The target is an ABM domain-containing protein from Chloroflexota.

Target sequence: MYASIRKYYIIPGTLEELLRRVQEGFVPLISQIPGFRAYYVLEVRNDEVLSISIFDTQAGAEESVRRSADWVAKYLDSFLQGLPEIIVGQVRVQSSRMSFQ

Starting antibody Fv, numbered sequentially along its heavy (H:) and light (L:) chains, with target residues left unprefixed: VH: EVQLQQSGPELEKPGASVKISCMASGYTFTDYYMNWVKQSNGKSLEWIGNIDAENGETRYNQKFKDKATLTVDKSSSTAYMQLKSLTSEDSAVYYCARSKKRPGRLQPLDYWGQGTSVTVSS VL: DIVMTQSPATLSVTPGDRVSLSCRASQSVGLFLHWYQQKSHESPRLLIKYASYSVIPSRFSGSGSGSDFTLSINSVEPEDVGVYYCQNTKGPVGTFGSGTKLEIK

Predicted complex (target, then binder):
């Protein structure tokens, strides 16, 4: 299982529109990549946004990085102060709580 | 408080070289780019280039690539700009100015030094 | 290079006036437009970043996107005398405009 972490610095005042575009446009795209497990976008500080995507395989995580780069360039470029800082790594320890019906 | 203290005025002859210093205080020097800006005739502002204070990597405006050389000394939190082969067109006020590091894009200049006047005599 | 055109070149005003300074880019710069103030015998000072983000809460506000930008001063004071520059950071060299000089009548 692999995680991709991407840190963005966004232009002040653009967060809500950025989040709306991510929810409506990017989430459907990344969710269709084989091996997709989870996707999170964190509001951090001083208009810093961090995304975390989780995949079953390294190939899925790498595909998500390529797809993210293309999508961000087309739809978010004017909201970003610069290119994202990217870390991809293998998940070696995990724990989660499941909530159910 | 962020401060950028530049070296004093320079009077030089054509063909000479000059090295301007910019000493930073009040912040972590290596977390930022240091930029240099030329102001001609008290009006025109031109970005010369910048340098990564951590690793010394530089980016130049092509207009100034063969004129200016940017360096840093991390131990003294000081940035330098050397101007070579001076002509009367190099007479100006030169500023150092700080910017945040963001990959792939220039950033606004949030703090400026007081300026260094360079005069090249004819 | 992206050309930045500022107008007017000089603006003479009375204290208390609300004034607007124009900056136009030769091509779209999105929100990558910043405003600086330079008072006489001083270095430039960042006022507005990314078109509308005020660096310090003040009488200055910025607006616009793409290629047309405005710096507004809601009530001019004598201490506002100086030259105001716009700069784009969309292009590779961070081009500045030629400035608008603000004077008190």

All structures and binding outcomes described here were predicted by computer, not measured.

## Variant 1: H:Pro103 and H:Arg105

H:Pro103Asn/H:Arg105Phe came out far behind the starting design in the prediction. In CDR-H3, the proline had packed against Leu83 and shared a backbone hydrogen bond with it, while the arginine had formed a salt bridge with Asp77 and touched Gln81. The variant could not be placed reliably on the target. Lost loop rigidity or lost polar bonding might have been responsible, but the changes were not separated.

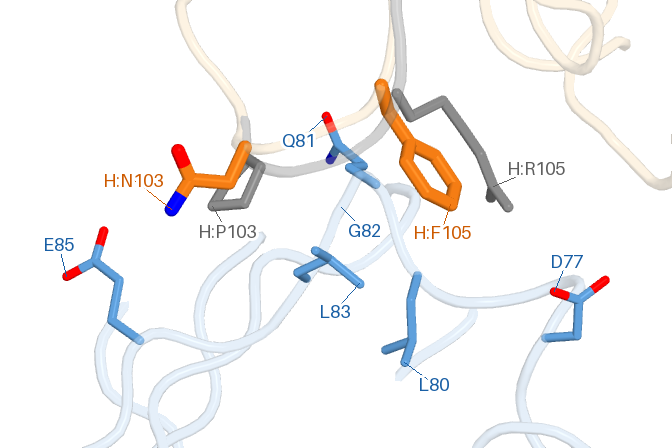
H:Pro103Asn/H:Arg105Phe near Asp77, Gln81 and Leu83, with old side chains gray, new ones orange and target residues blue. These views use one predicted model apiece and draw its polar contacts as dashes; only those that persist from model to model count as bonds in the text.

## Variant 2: L:Tyr50

With L:Tyr50Arg, the prediction fell far behind. The CDR-L2 tyrosine had rested against Ile11 and Gln81, whereas the arginine variant had no dependable binding geometry. A flexible, charged side chain was probably a poor substitute for an aromatic face beside the hydrophobic Ile11.

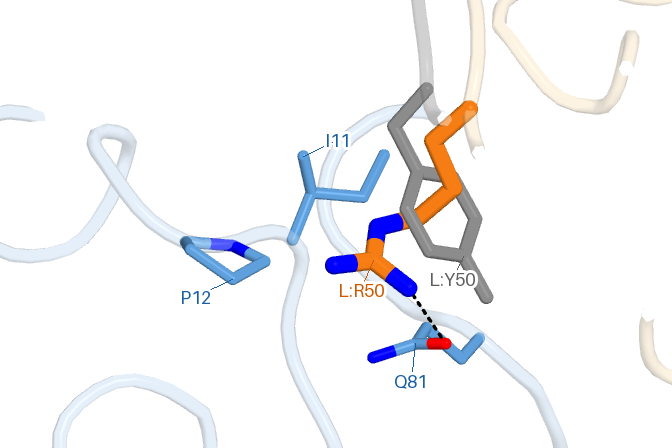
L:Tyr50Arg beside Ile11, Pro12 and Gln81.

## Variant 3: L:Phe32

L:Phe32Tyr came out behind in the prediction. The CDR-L1 phenylalanine had packed against Ile11 and Leu80. Tyrosine added only a hydroxyl, which may have been awkward to fit at the tip of the ring, but the modelled complex was too uncertain to show this.

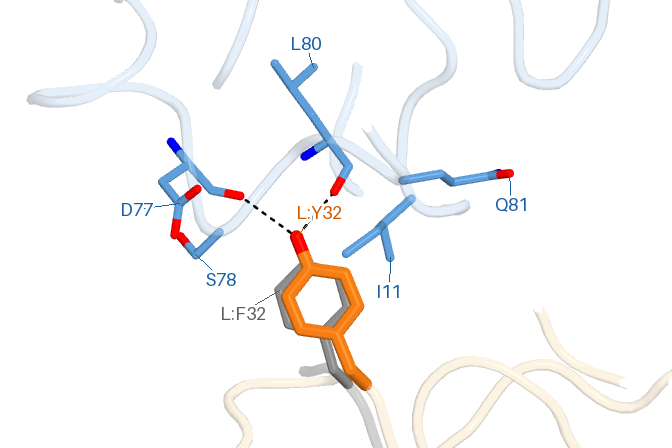
L:Phe32Tyr near Ile11, Asp77 and Leu80.

## Variant 4: H:Arg102

The prediction put H:Arg102Phe far behind. This CDR-H3 arginine had lain against Tyr9 and Gln81 and hydrogen-bonded to the latter. Phenylalanine could not make that bond, and its rigid ring may have fitted badly, although no trustworthy placement emerged to settle the cause.

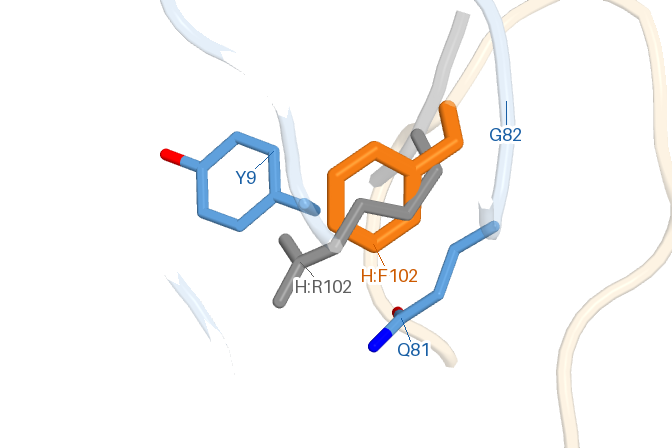
H:Arg102Phe with Tyr9, Gln81 and Gly82.

## Variant 5: H:Gly104 and H:Arg105

H:Gly104Lys/H:Arg105Met finished far behind in the prediction. The CDR-H3 glycine had only grazed Leu83, but may have allowed a backbone turn that other residues resist. Methionine kept a long side chain at H:105 while giving up the charge that paired with Asp77. The new contacts were uncertain, and either change could have done the damage.

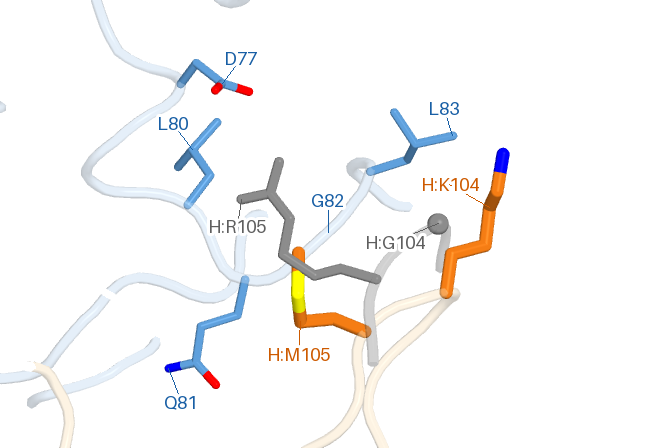
H:Gly104Lys/H:Arg105Met near Asp77, Gln81 and Leu83.

## Variant 6: H:Gly104 and H:Gln107

For H:Gly104Ile/H:Gln107Arg, the predicted result was far behind the starting design. The glutamine, also in CDR-H3, had hydrogen-bonded to the backbone of Gln81. Arginine might have overreached that partner, or the branched isoleucine might have strained the loop. Without a credible model of the complex, neither explanation could be preferred.

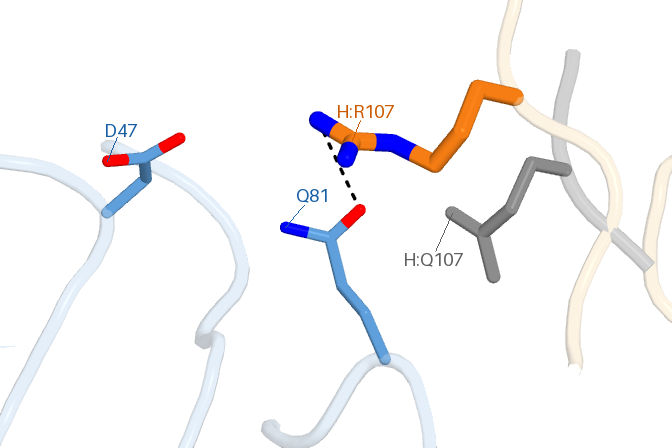
The H:Gln107Arg change with Asp47 and Gln81.

## Variant 7: H:Gly104 and L:Leu31

H:Gly104Ile/L:Leu31Phe came out far behind in the prediction. The CDR-L1 leucine had packed against Ile11, and the variant's orientation on the target was unresolved. All the variants replacing H:Gly104 had fared badly, suggesting a need for glycine, but each carried a second change.

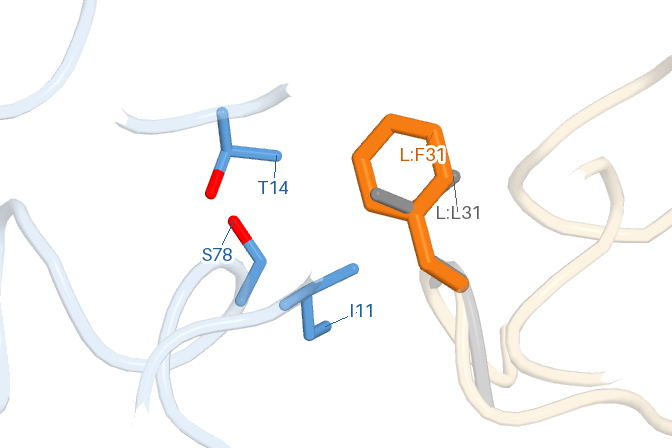
L:Leu31Phe, overlaid on the earlier design's pose, near Ile11, Thr14 and Ser78.

## Variant 8: L:Tyr53

L:Tyr53Arg trailed in the prediction. The CDR-L2 tyrosine had packed on Pro12, a common pairing for an aromatic ring. No reliable contacts could be assigned to arginine, leaving it unclear whether its length, its charge or the missing ring mattered. The starting sequence remained the working design.

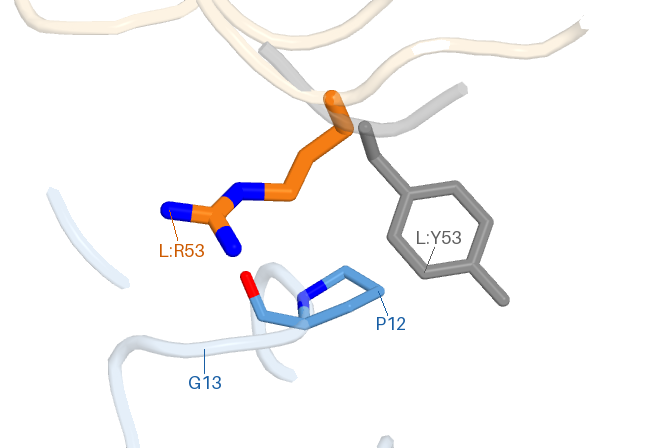
L:Tyr53Arg beside Pro12 and Gly13.

## Variant 9: L:Phe32

L:Phe32Lys came out ahead in the prediction and became the working design. In place of phenylalanine's packing on Ile11 and Leu80, lysine formed a salt bridge with Asp77 and hydrogen bonds to the backbone of Asp77 and Leu80. H:Pro103 also gained packing against Tyr9 and Glu85.

Backbone carbonyls near the end of a helix often lack partners. A flexible side chain tipped with a positive charge could probably satisfy them in a way that neither phenylalanine nor tyrosine could.

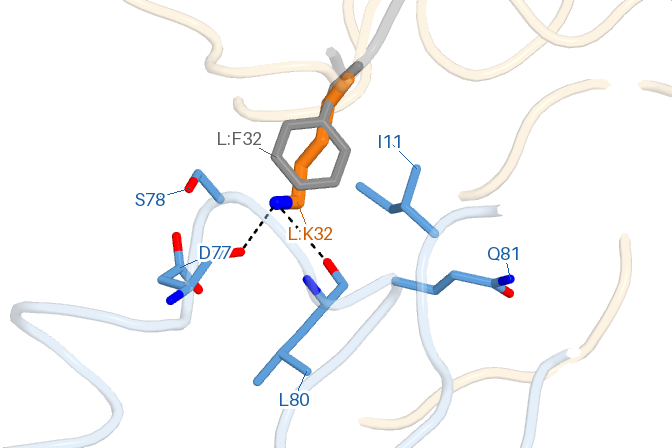
L:Phe32Lys with Ile11, Asp77 and Leu80.

## Variant 10: H:Arg102

H:Arg102Ile ran about level with the working design in the prediction and was not kept. Arginine by now also had a salt bridge with Asp47. Isoleucine lost this and the Gln81 hydrogen bond, but still packed on Tyr9 and Gln81 and added Gly82.

H:Pro103 lost contact with Tyr9, while H:Lys100 gained it and took over the Asp47 salt bridge, perhaps compensating for the arginine. Phenylalanine had fared much worse here, possibly because of its shape or because it was tried before L:Lys32 was present.

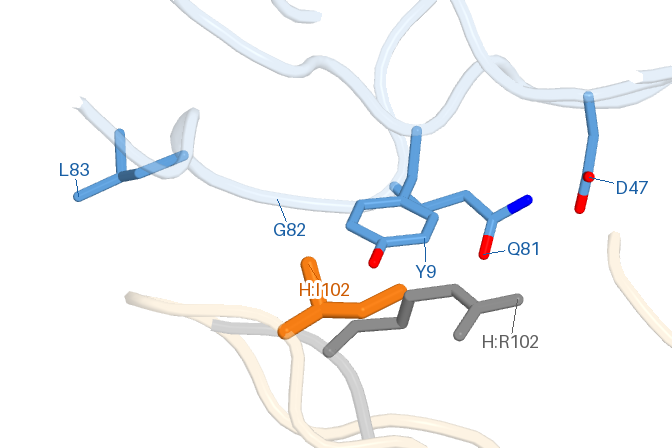
H:Arg102Ile among Tyr9, Asp47, Gln81 and Gly82.

## Variant 11: H:Arg105

The prediction placed H:Arg105Ser behind the working design. Arginine had paired with Asp77 and packed along Gln81 and Gly82, whereas serine only hydrogen-bonded to the Gln81 backbone. L:Lys32 also lost its bond to the Asp77 backbone. Serine was apparently too short to cover this surface and reach the aspartate.

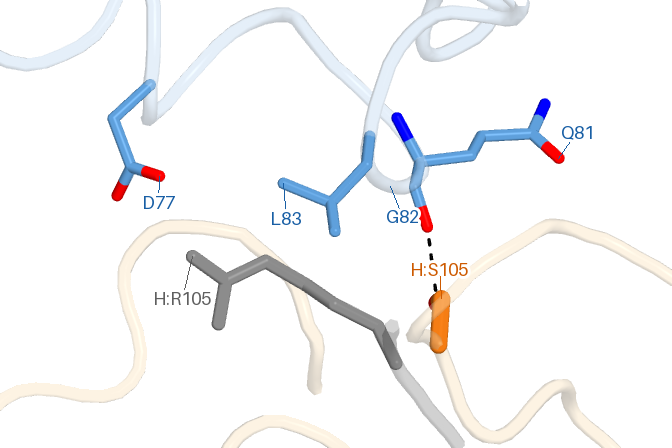
H:Arg105Ser with Asp77, Gln81 and Gly82.

## Variant 12: L:Leu31

L:Leu31Val came out behind in the prediction. Leucine had packed against Ile11, but the shorter valine touched Ser78 instead. Since both side chains were hydrophobic, reach and shape seemed to matter more than nonpolar character alone.

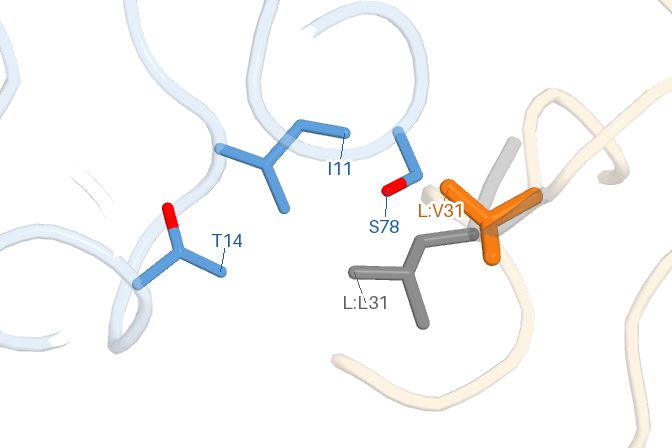
L:Leu31Val near Ile11, Thr14 and Ser78.

## Variant 13: H:Arg105 and L:Tyr53

H:Arg105Tyr/L:Tyr53Asp moved ahead in the prediction, and both changes joined L:Lys32 in the working design. At H:105, tyrosine replaced the Asp77 salt bridge with a hydrogen bond and packed on Asp77 and Gly82 rather than Gln81 and Gly82. At L:53, aspartate kept the contact with Pro12.

Like arginine, tyrosine offered bulk and a hydrogen bond donor that could reach Asp77, a combination missing from phenylalanine, methionine and serine. That was a plausible source of the gain, but neither change was tried alone.

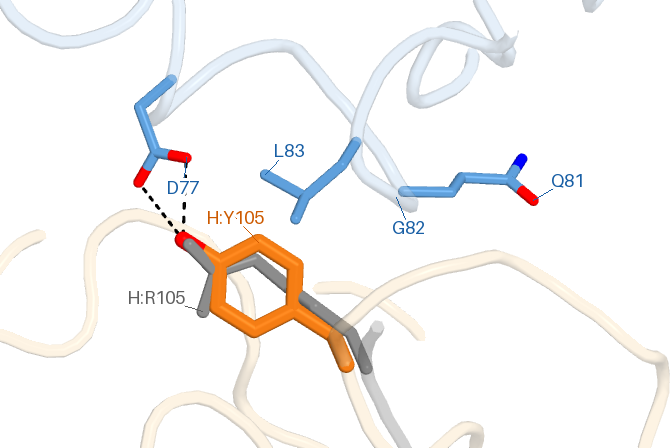
The H:Arg105Tyr change with Asp77, Gln81, Gly82 and Leu83.

## Variant 14: L:Tyr50

With L:Tyr50Trp, the variant came out ahead in the prediction and became the working design. Tryptophan retained tyrosine's packing on Ile11 and Gln81 and extended it to Pro12, although H:Pro103 lost contact with Tyr9. The broader ring system probably covered this patch more fully, consistent with arginine's poor showing at the same position.

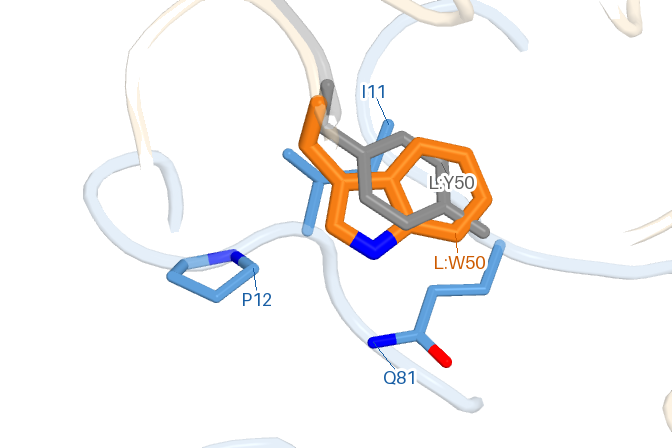
L:Tyr50Trp beside Ile11, Pro12 and Gln81.

## Variant 15: H:Pro103

H:Pro103Tyr left the prediction about level, so proline stayed. Tyrosine preserved the backbone hydrogen bond and packing with Leu83 but lacked proline's contact with Glu85. The main chain thus appeared more important than the side chain here, which cautioned against blaming the first variant's result on the loss of proline alone.

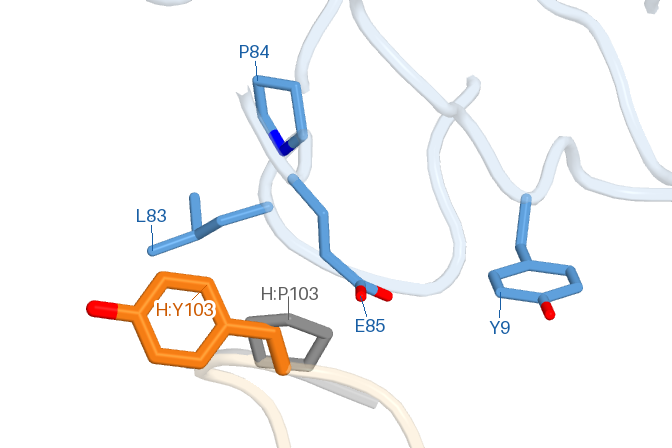
H:Pro103Tyr near Tyr9, Leu83 and Glu85.

## Variant 16: L:Leu31

L:Leu31Asp dropped far behind the working design in the prediction. Like valine, aspartate touched Ser78 instead of Ile11. Packing was also lost between H:Pro103 and Leu83, H:Tyr105 and Asp77, and L:Trp50 and Pro12, although H:Pro103 regained Tyr9. A short, negatively charged residue near Ile11 and the acidic Asp77 may have unsettled the whole interface.

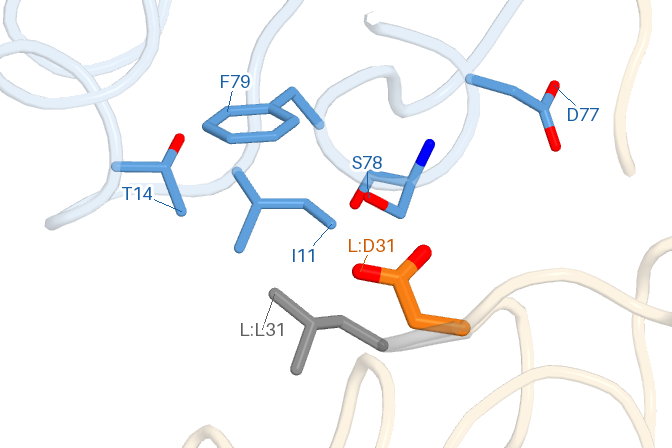
L:Leu31Asp near Ile11, Asp77 and Ser78.

## Variant 17: L:Asp53

The prediction put L:Asp53Ser roughly even with the working design, and aspartate was retained. Serine only brushed Pro12, where aspartate had packed against it. Neither that packing nor the negative charge therefore seemed essential. This hinted that H:Tyr105 had driven the earlier joint gain, though removing L:Tyr53 could also have helped.

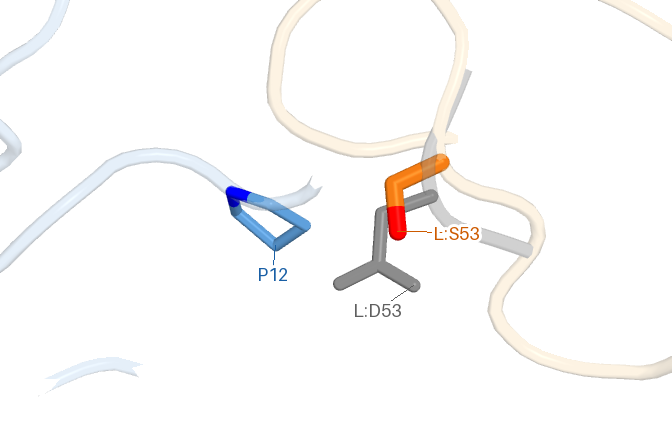
L:Asp53Ser beside Pro12.

## What the predictions favored

The best design was variant 14, carrying H:Arg105Tyr/L:Phe32Lys/L:Tyr50Trp/L:Tyr53Asp. It came out far ahead of the start in the prediction, with a confidently modelled interface.

Final sequence: VH: EVQLQQSGPELEKPGASVKISCMASGYTFTDYYMNWVKQSNGKSLEWIGNIDAENGETRYNQKFKDKATLTVDKSSSTAYMQLKSLTSEDSAVYYCARSKKRPGYLQPLDYWGQGTSVTVSS VL: DIVMTQSPATLSVTPGDRVSLSCRASQSVGLKLHWYQQKSHESPRLLIKWASDSVIPSRFSGSGSGSDFTLSINSVEPEDVGVYYCQNTKGPVGTFGSGTKLEIK

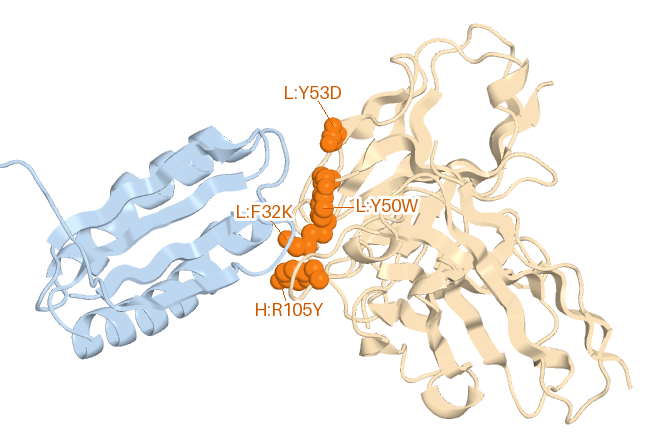
The final complex, with the target pale blue, the binder pale orange and side chains that differ from the start as orange spheres.

Along the target's stretch from Asp77 to Leu83, the predictions favored well-placed hydrogen bond donors. In the final model, L:Lys32 bonded to the backbone of Asp77 and Leu80, while L:Lys90 in CDR-L3 supplied the salt bridge to Asp77. H:Tyr105 hydrogen-bonded to that aspartate and also covered Gly82 and Leu83. H:Gln107 bonded to the Gln81 backbone, and the main chain at H:103 paired with Leu83, accepting either proline or tyrosine.

Around Ile11 and Pro12, the predictions favored nonpolar packing, with a large aromatic at L:50 and leucine at L:31. Beside Tyr9, H:102 tolerated arginine or isoleucine, with a positive residue meeting Asp47 in both cases. At L:53, aspartate and serine served about equally.

The predictions disfavored arginine at L:50 or L:53, short or acidic residues at L:31, serine at H:105 and, at least in the starting design, phenylalanine at H:102. Aromatic rings at L:32 did less well than lysine. Keeping H:Gly104 also looked prudent, although its replacements were only tried alongside other changes.